Side-chain changes in a nanobody directed at a bacterial ester cyclase

The nanobody covers a largely acidic surface of a bacterial ester cyclase, formed by loops, neighbouring strands and part of a helix, with nonpolar and basic side chains among the carboxylates. All structures and effects described here are computed, and none rests on a binding measurement.

Target sequence: MGGLPDVVHLSQRQAADVPSPTIHEWRPEMSTETNKQIARSFLQSVDDLDFEAWRATAAPDLVASANGGEVMNREEFEGMVRGITGAFSNGRHIIESQVAEGDRVATRLTWTALHTGEFNGVPASNRPVRVCGDSFDRIENGKVMEHHAQFDAMGMMVQIGAVPVPG

Starting nanobody sequence: QVQLVESGGGLVQAGGSLRLSCAASGFTVSTNNMYWYRQAPGKEREWVAAIRASGGSTRYADSVKGRFTISRDNAKNTVYLQMNSLKPEDTAVYYCNVLMKDDDGSGRNYWGQGTQVTVSA

Folding the sequences together gives this model.
């Protein structure tokens, strides 16, 4: 939606010592287009192995998960990403589609890479991979605060030769 | 209700030690990954230490490795941060944290109120 209307509510509070608001305070949300861009940058900063740029897009109290697994904080999630980038080179997040509403962004993507290092006990196969995935993000204060990803892990394992190709 | 209450902060000279405590209620510390964070004035909150539920393995931010130790007392439902060889740059409000997966698959951070640590030169 171009020109997403800001959700607005009015603040009447002027003095710092008034403890209880009796009116709704308006807190502008960033535009959905800006939120989409933040979500893209969170994904694509990894492609160049620029973890400083990645951390600039990731809230310090980030909540993340992948494929329904255990929730991770920012440092744990970065560790997982570094493991993947250590095993796969030339990674690229190709953004296929995005939708956004309020502070949420859903991103449909394809990740491509080359399997050049050991991954989960599987020696480098030097095979390319093409992995479909989706992420569901919440943006807060210009950063990704929640990141929940689902991706085709079985397809990836088949492509690197760790699981037999059916048929 | 999940609650985390930090204590043990204070003023200490550089080179000194402090031990922070985090009393937890509404959940069991032994079955949850537990964390310490800190926030200096004008800076983003930053992760300091973690202790994992299973096995009790620990991890630390590079800036505190070798000086800080996270531990827990499961009988008291309490997590500790032993801070040795304190430096002025360790001055911050220290927060206890648990990150829990809720029933809808989202994660939720729970925070204590924080305890101030001030390290003077």
């Amino acid at each position: 939606m171009g020109g997403l209307p800001d959700v607005v509510h009015l603040s009447q509070r002027q003095a710092a010592d008034v403890p209880s608001p009796t009116i709704h305070e308006w807190r502008p949300e960033m535009s959905t287009e800006t939120n989409k861009q933040i979500a893209r940058s969170f994904l694509q900063s990894v492609d160049d192995l620029d973890f400083e740029a990645w951390r600039a897009t990731a809230a310090p109290d980030l909540v993340a998960s992948a494929n329904g697994g255990e929730v991770m904080n920012r440092e744990e999630f970065e560790g997982m990403v570094r493991g993947i980038t250590g095993a796969f080179s030339n990674g690229r997040h190709i953004i296929e589609s995005q939708v956004a509403e309020g502070d949420r962004v859903a991103t449909r993507l394809t990740w491509t890479a080359l399997h050049t290092g050991e991954f989960n006990g599987v020696p480098a196969s030097n095979r390319p991979v093409r992995v479909c995935g989706d992420s569901f993000d919440r943006i807060e204060n210009g950063k990704v605060m929640e990141h929940h990803a689902q991706f085709d892990a079985m397809g990836m394992m088949v492509q690197i030769g760790a699981v037999p190709v059916p048929g | 209700q999940v609650q985390l209450v930090e204590s043990g902060g204070g003023l200490v000279q550089a080179g000194g030690s402090l031990r922070l405590s985090c009393a937890a209620s509404g959940f069991t510390v032994s079955t949850n990954n537990m964390y310490w964070y800190r926030q200096a004035p004008g800076k983003e909150r930053e992760w300091v230490a973690a202790i994992r539920a299973s096995g009790g393995s620990t991890r630390y931010a590079d800036s505190v490795k070798g000086r800080f130790t996270i531990s827990r007392d499961n009988a008291k439902n309490t997590v500790y941060l032993q801070m040795n060889s304190l430096k002025p740059e360790d001055t911050a409000v220290y927060y206890c944290n648990v990150l829990m997966k809720d029933d809808d698959g989202s994660g939720r951070n729970y925070w204590g109120q924080g305890t101030q640590v001030t390290v003077s030169a």

Residues are numbered sequentially along each chain, not by an antibody scheme. In the starting model, binder Asn33 and Tyr35 of CDR1 and Arg52 of CDR2 face the target segment from Glu70 to Glu76, while CDR3 lies across target Asp61, Val63 and Val71. Each mutant is built on and compared with the reference, the best design so far, which is initially the starting nanobody.

(1) Ser106→Asp is predicted to make the nanobody a looser binder than the reference. In CDR3, Ser106 only grazes target Glu146 and His148. Aspartate gains a hydrogen bond to His148 but brings a negative charge close to Glu146, and the repulsion probably outweighs the new bond.

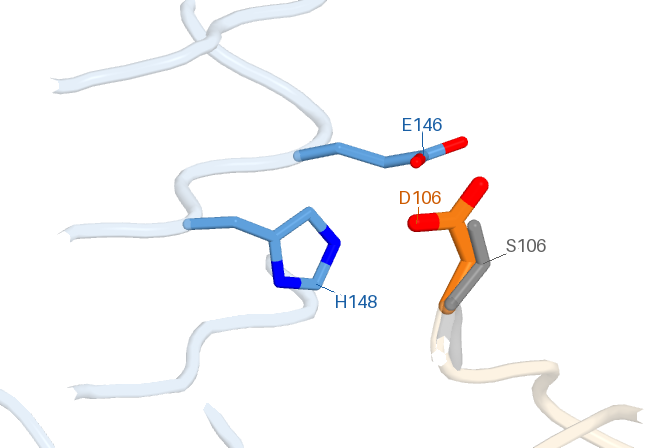
Ser106→Asp near target Glu146 and His148, with the old side chain in gray, the new one in orange and target residues in blue. Only one of the repeated predictions is pictured each time, with dashes for its possible hydrogen bonds; some don't hold up in repeat predictions, and the text doesn't count them.

(2) Under Tyr35→Gly + Leu99→Arg + Asn109→Arg, predicted binding is far worse. In the reference, Tyr35 rests against target Asn73 and Glu76, Leu99 of CDR3 covers target Val63, Val71, Met72 and Asn73, and Asn109 of CDR3 hydrogen-bonds to the backbone of target Asp61. The mutant cannot be placed reliably on the target, so its contacts offer no explanation, and no single change can be blamed.

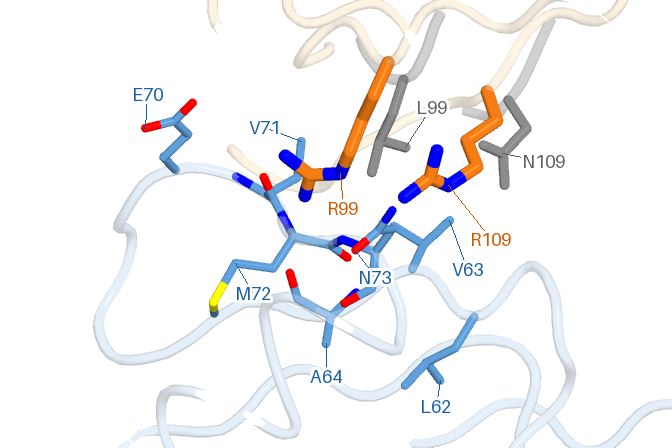
Leu99→Arg and Asn109→Arg, with the mutant laid onto the earlier design's pose, near target Leu62 to Ala64 and Glu70 to Asn73.

(3) Incorporating Gly107→Ser is expected to reduce affinity sharply. Gly107 of CDR3 makes only light contact with target Val63, Val71 and His148. Serine hydrogen-bonds to target Glu146, and its backbone bonds to target Arg138 and Glu146. Elsewhere, binder Glu44 loses its salt bridge to target Lys143, binder Leu99 leaves target Met72, and binder Lys101 loses its bond to the backbone of target Gly68. The local gains appear to come at the expense of the wider fit.

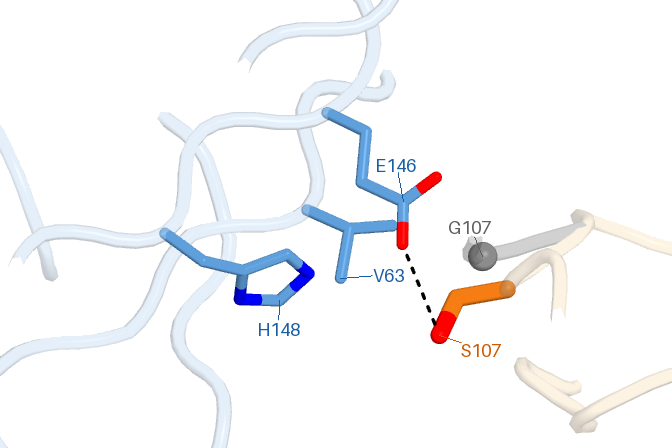
Gly107→Ser, with the old binder laid onto the new pose, near target Val63, Glu146 and His148.

(4) In our computational screen, Tyr35→Gly is predicted to weaken binding greatly. Tyrosine packs against target Asn73 and Glu76 and hydrogen-bonds to the latter, whereas glycine holds no stable contact. Binder Tyr37 also loses its bond to Asn73, and binder Leu99 parts from target Met72 and Asn73. New contacts from binder Trp47, Arg52 and Ser106 do not compensate, suggesting that the ring supports the surrounding interface.

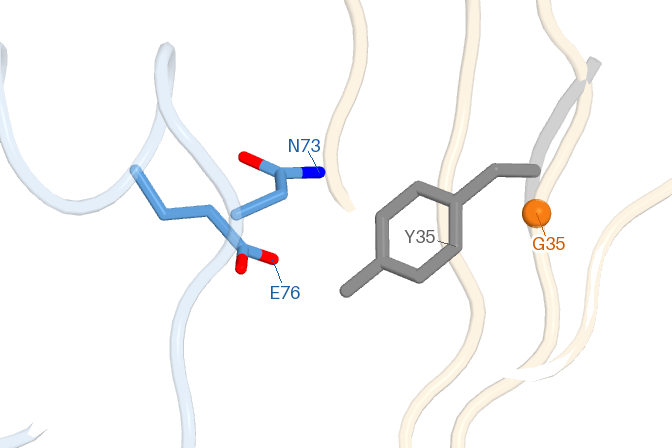
Tyr35→Gly beside target Asn73 and Glu76.

(5) Our calculations indicate that Leu99→Val disfavors complex formation. The shorter side chain keeps target Val63 but no longer reaches Val71, Met72 or Asn73, and binder Lys101 loses its bonds to the backbone of target Gly68 and Gly69. Although binder Ser106 and Gly107 gain hydrogen bonds, valine seems too small to cover this largely nonpolar patch.

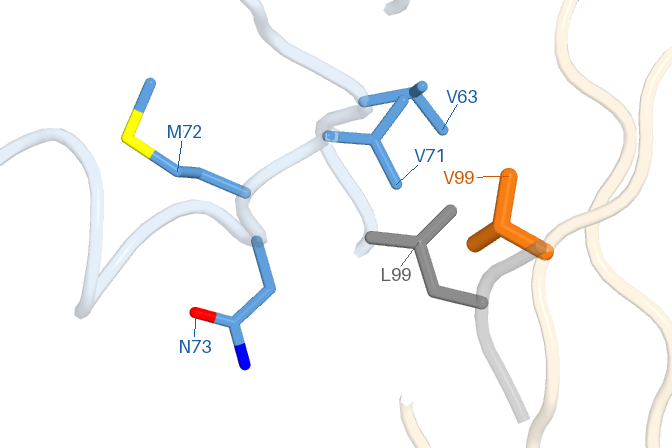
Leu99→Val with target Val63, Val71, Met72 and Asn73.

(6) Gly107→Tyr gives a looser binder than the reference in the model. The ring packs against target Val63, Val71, Glu146 and His148, a surface that glycine scarcely engages, and the backbone bonds to target Arg138 and Glu146. Binder Arg52 and Ser106 also gain hydrogen bonds. However, binder Leu99 loses target Met72 and Asn73, and binder Lys101 loses target Gly68. As with serine, a side chain here may unsettle the rest of CDR3 in this background.

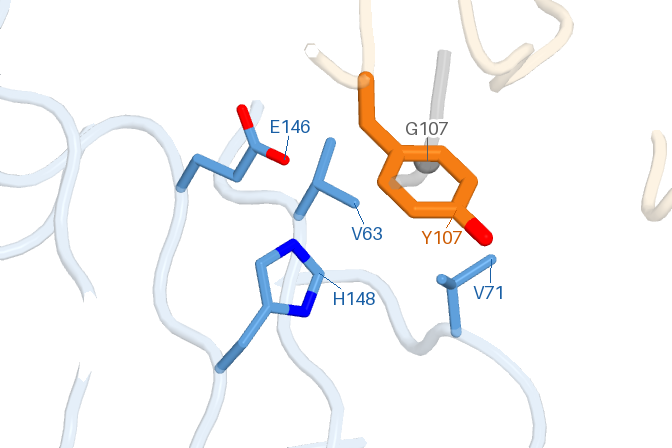
Gly107→Tyr with target Val63, Val71, Glu146 and His148.

(7) Under Leu99→Phe, computed binding is far worse. Phenylalanine retains target Val63 and Val71 but exchanges Met72 and Asn73 for Glu146. Binder Trp47 gains contact with target Asn73, while the hydrogen bonds from binder Tyr37 to Asn73 and from binder Lys101 to target Gly68 and Gly69 disappear. Taken with the valine result, this suggests that size and shape matter here beyond hydrophobicity alone.

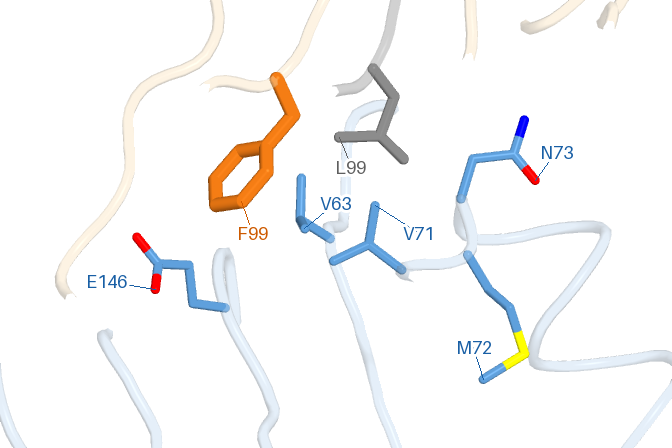
Leu99→Phe with target Val63, Val71, Met72, Asn73 and Glu146.

(8) Incorporating Asn109→His is expected to boost affinity. Histidine preserves the hydrogen bond that asparagine makes to the backbone of target Asp61, adds a bond to the backbone of target Leu62, and packs against Asp61. A compact polar ring plausibly suits this loop because it offers both hydrogen bonding and a flat packing face. This mutant becomes the reference.

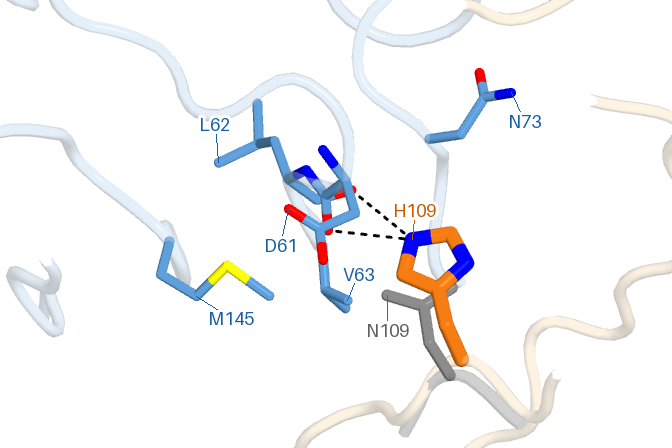
Asn109→His with target Asp61, Leu62, Val63, Asn73 and Met145.

(9) Tyr35→Trp is predicted in our screen to weaken binding greatly. Tryptophan reproduces the tyrosine contacts with target Asn73 and Glu76, including the hydrogen bond, but the nanobody shifts on the target. Binder Asn33, Glu44 and Leu99 lose contacts with target Glu70, Lys143 and Met72, respectively, although binder Arg52 and Gly107 gain others. The larger ring apparently fits only by displacing the binder.

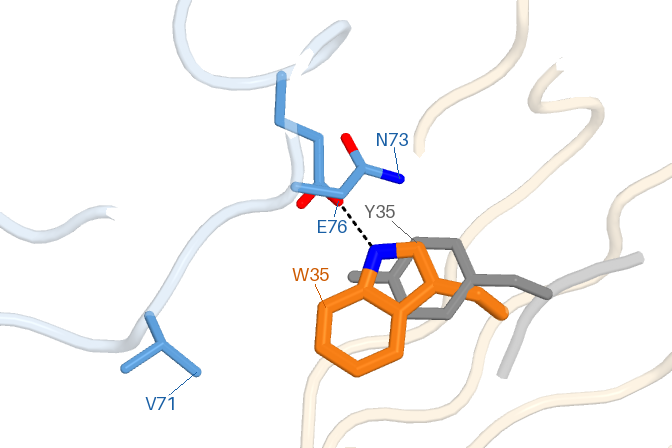
Tyr35→Trp beside target Val71, Asn73 and Glu76.

(10) The calculations indicate that His109→Tyr disfavors complex formation. Tyrosine lies against target Asp61 and Val63 and still bonds to the backbone of target Leu62, but it gives up the bond to the Asp61 backbone that both asparagine and histidine make. That loss may account for the result, and His109 is retained.

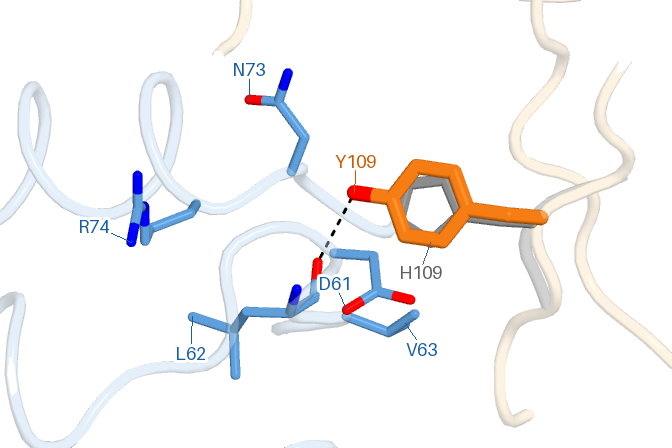
His109→Tyr with target Asp61, Leu62, Val63, Asn73 and Arg74.

(11) Arg52→Gln is predicted to make the nanobody neither tighter nor looser than the reference. Salt bridges to target Glu70 and Glu76 give way to a neutral hydrogen bond with Glu76. The arginine charge thus seems to bring little net benefit here, perhaps because pairing surface charges also costs them hydration. The reference keeps Arg52.

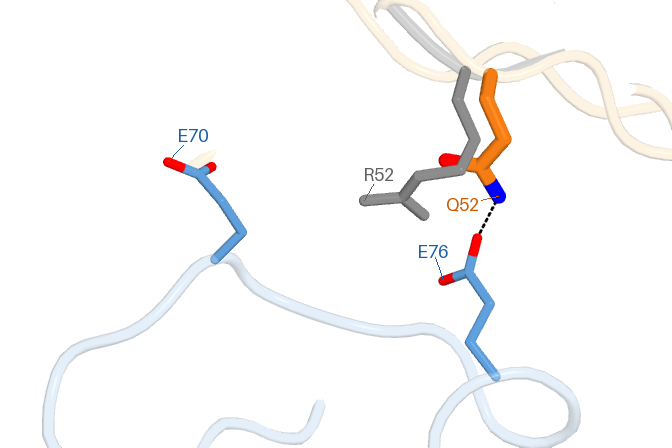
Arg52→Gln beside target Glu70 and Glu76.

(12) Under Arg52→Lys + Ser106→Arg + Gly107→Tyr, predicted binding is better, and all three changes enter the reference. Lys52 keeps the salt bridge to target Glu76, packs against Glu70 instead of pairing with it, and bonds to the backbone of target Val71. Arg106 replaces the marginal contacts of serine with a salt bridge to target Asp103 and packing on target Arg138, despite the like charges of Arg138 and nearby Arg104. Tyr107 covers target Val63, Val71, Glu146 and His148. The backbones of binder Ala53 and Ser54 now bond to Glu70, binder Asn33 switches from Glu70 to the Val71 backbone, and binder Glu44 loses target Pro60 and Lys143. Tyr107 alone is unfavorable in the starting background, so its effect may depend on its companions or on His109, but the gain cannot be assigned to any one change.

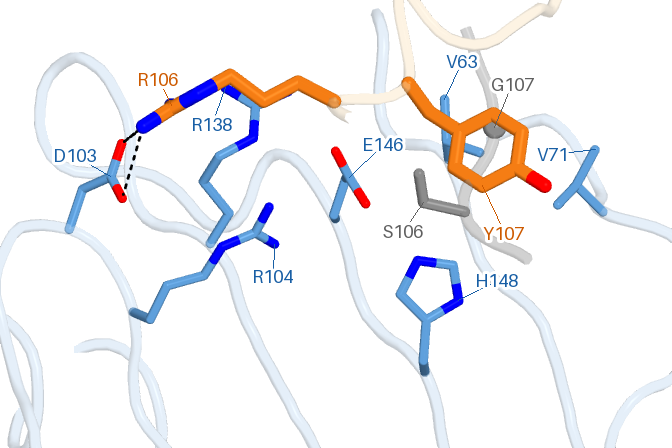
Gly107→Tyr and Ser106→Arg with target Val63, Val71, Asp103, Arg104, Arg138, Glu146 and His148.

(13) Incorporating Lys52→His is expected to reduce affinity. Histidine hydrogen-bonds to target Glu76 but lacks the salt bridge, the packing and the bond to the target Val71 backbone that lysine provides. Binder Ala53 also loses its backbone bond to target Glu70. Since neutral glutamine can stand in for arginine in mutant 11, the short, rigid shape of histidine may matter more than the loss of charge.

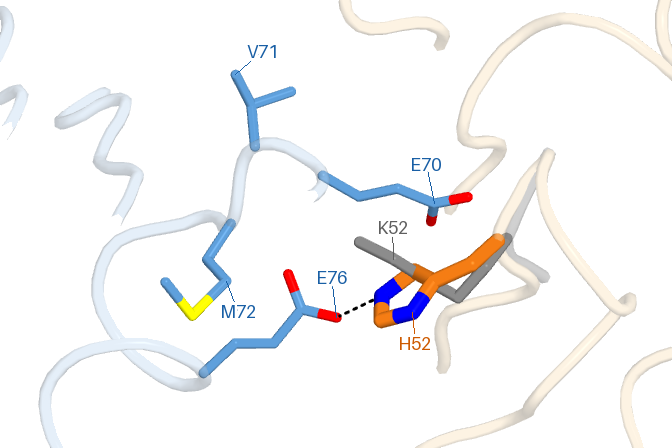
Lys52→His with target Glu70, Val71, Met72 and Glu76.

(14) The screen predicts that Leu99→Ile strengthens binding. In the current reference, leucine packs only against target Val63 and Val71. Isoleucine keeps both and also reaches target Asn73. The side chains are equal in size, so the different branching probably accounts for the better fit. Ile99 is carried forward.

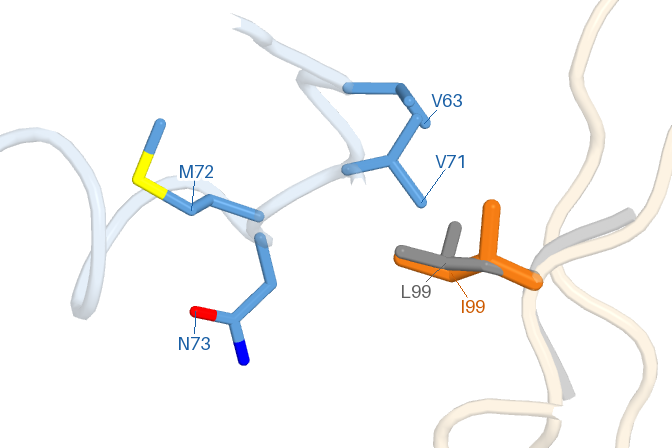
Leu99→Ile with target Val63, Val71, Met72 and Asn73.

(15) Our calculations indicate that Tyr35→Phe is about neutral toward complex formation. The ring stays on target Asn73 but loses its packing and hydrogen bond with target Glu76, while binder Arg108 gains a salt bridge to target Glu140. Set beside glycine and tryptophan, this suggests that ring size matters more than the hydroxyl, although the new salt bridge could mask a loss. Tyr35 is retained.

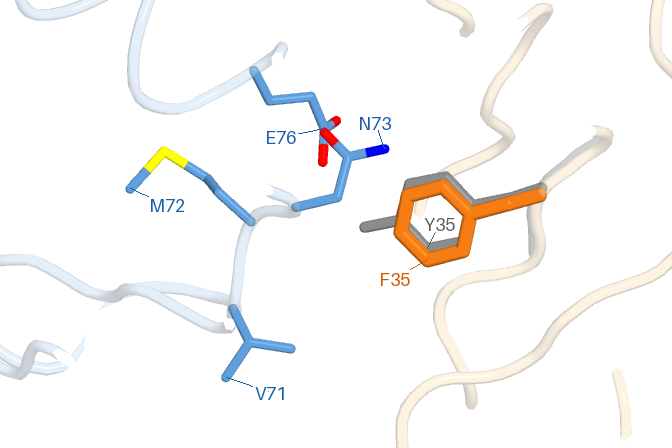
Tyr35→Phe with target Val71, Met72, Asn73 and Glu76.

(16) Arg106→Lys leaves the modelled binder about as tight as the reference. Lysine preserves the salt bridge to target Asp103 and the packing against target Arg138, remaining near the charge of Arg138 though no longer near that of target Arg104. Either long, basic side chain appears to serve, and the reference keeps Arg106.

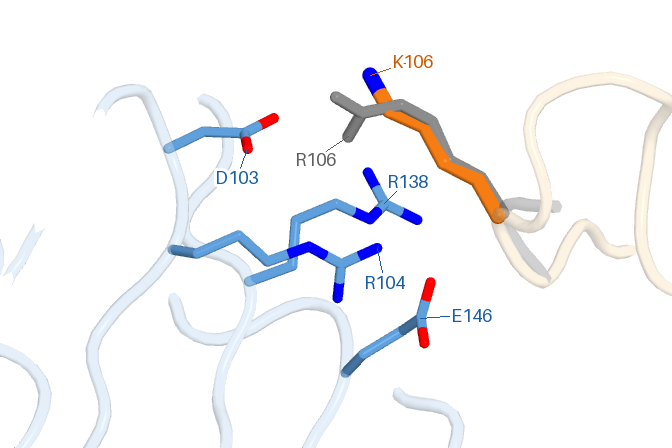
Arg106→Lys with target Asp103, Arg104, Arg138 and Glu146.

(17) Under Tyr35→Arg, predicted binding is worse. Arginine trades the ring's packing on target Asn73 and Glu76 for a salt bridge to Glu76 and a bond to the backbone of target Val71. Binder Lys52 loses those same interactions, and binder Asn33 moves from Val71 back to target Glu70. The new side chain seems to compete with its neighbours for partners they already engage.

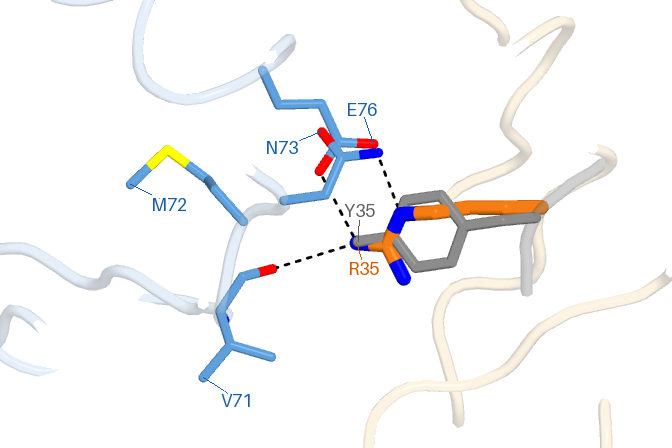
Tyr35→Arg with target Val71, Met72, Asn73 and Glu76.

The best design overall is mutant 14, which carries Arg52→Lys + Leu99→Ile + Ser106→Arg + Gly107→Tyr + Asn109→His. It is predicted to bind far better than the starting nanobody, and its interface is modelled with confidence.

Final nanobody sequence: QVQLVESGGGLVQAGGSLRLSCAASGFTVSTNNMYWYRQAPGKEREWVAAIKASGGSTRYADSVKGRFTISRDNAKNTVYLQMNSLKPEDTAVYYCNVIMKDDDGRYRHYWGQGTQVTVSA

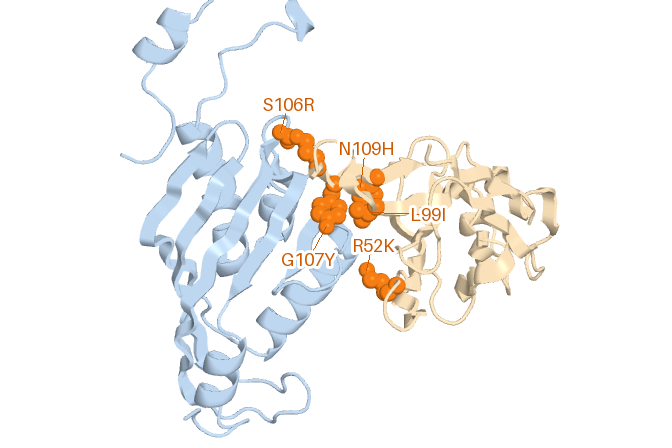
The whole final complex, with the target in pale blue, the binder in pale orange and the side chains that differ from the start as orange spheres.

The predictions favor a binder that fits closely around target Val63, Val71 and Asn73. This calls for a single aromatic ring, tyrosine or phenylalanine, at binder position 35 and a medium-sized aliphatic side chain, preferably isoleucine, at 99. Histidine is preferred at 109, against the backbone of the target Asp61 loop. Position 52 suits a flexible polar side chain that reaches target Glu76. Lysine there is favored as part of a set, with a long basic residue at 106 facing target Asp103 and tyrosine at 107 over target Val63, Val71, Glu146 and His148.

The predictions disfavor glycine, tryptophan or arginine at binder position 35, histidine at 52, valine or phenylalanine at 99, aspartate at 106 and tyrosine at 109, as well as serine or tyrosine introduced alone at 107 of the starting nanobody. On this surface, an added hydrogen bond or salt bridge often fails to improve predicted binding when existing packing is lost with it.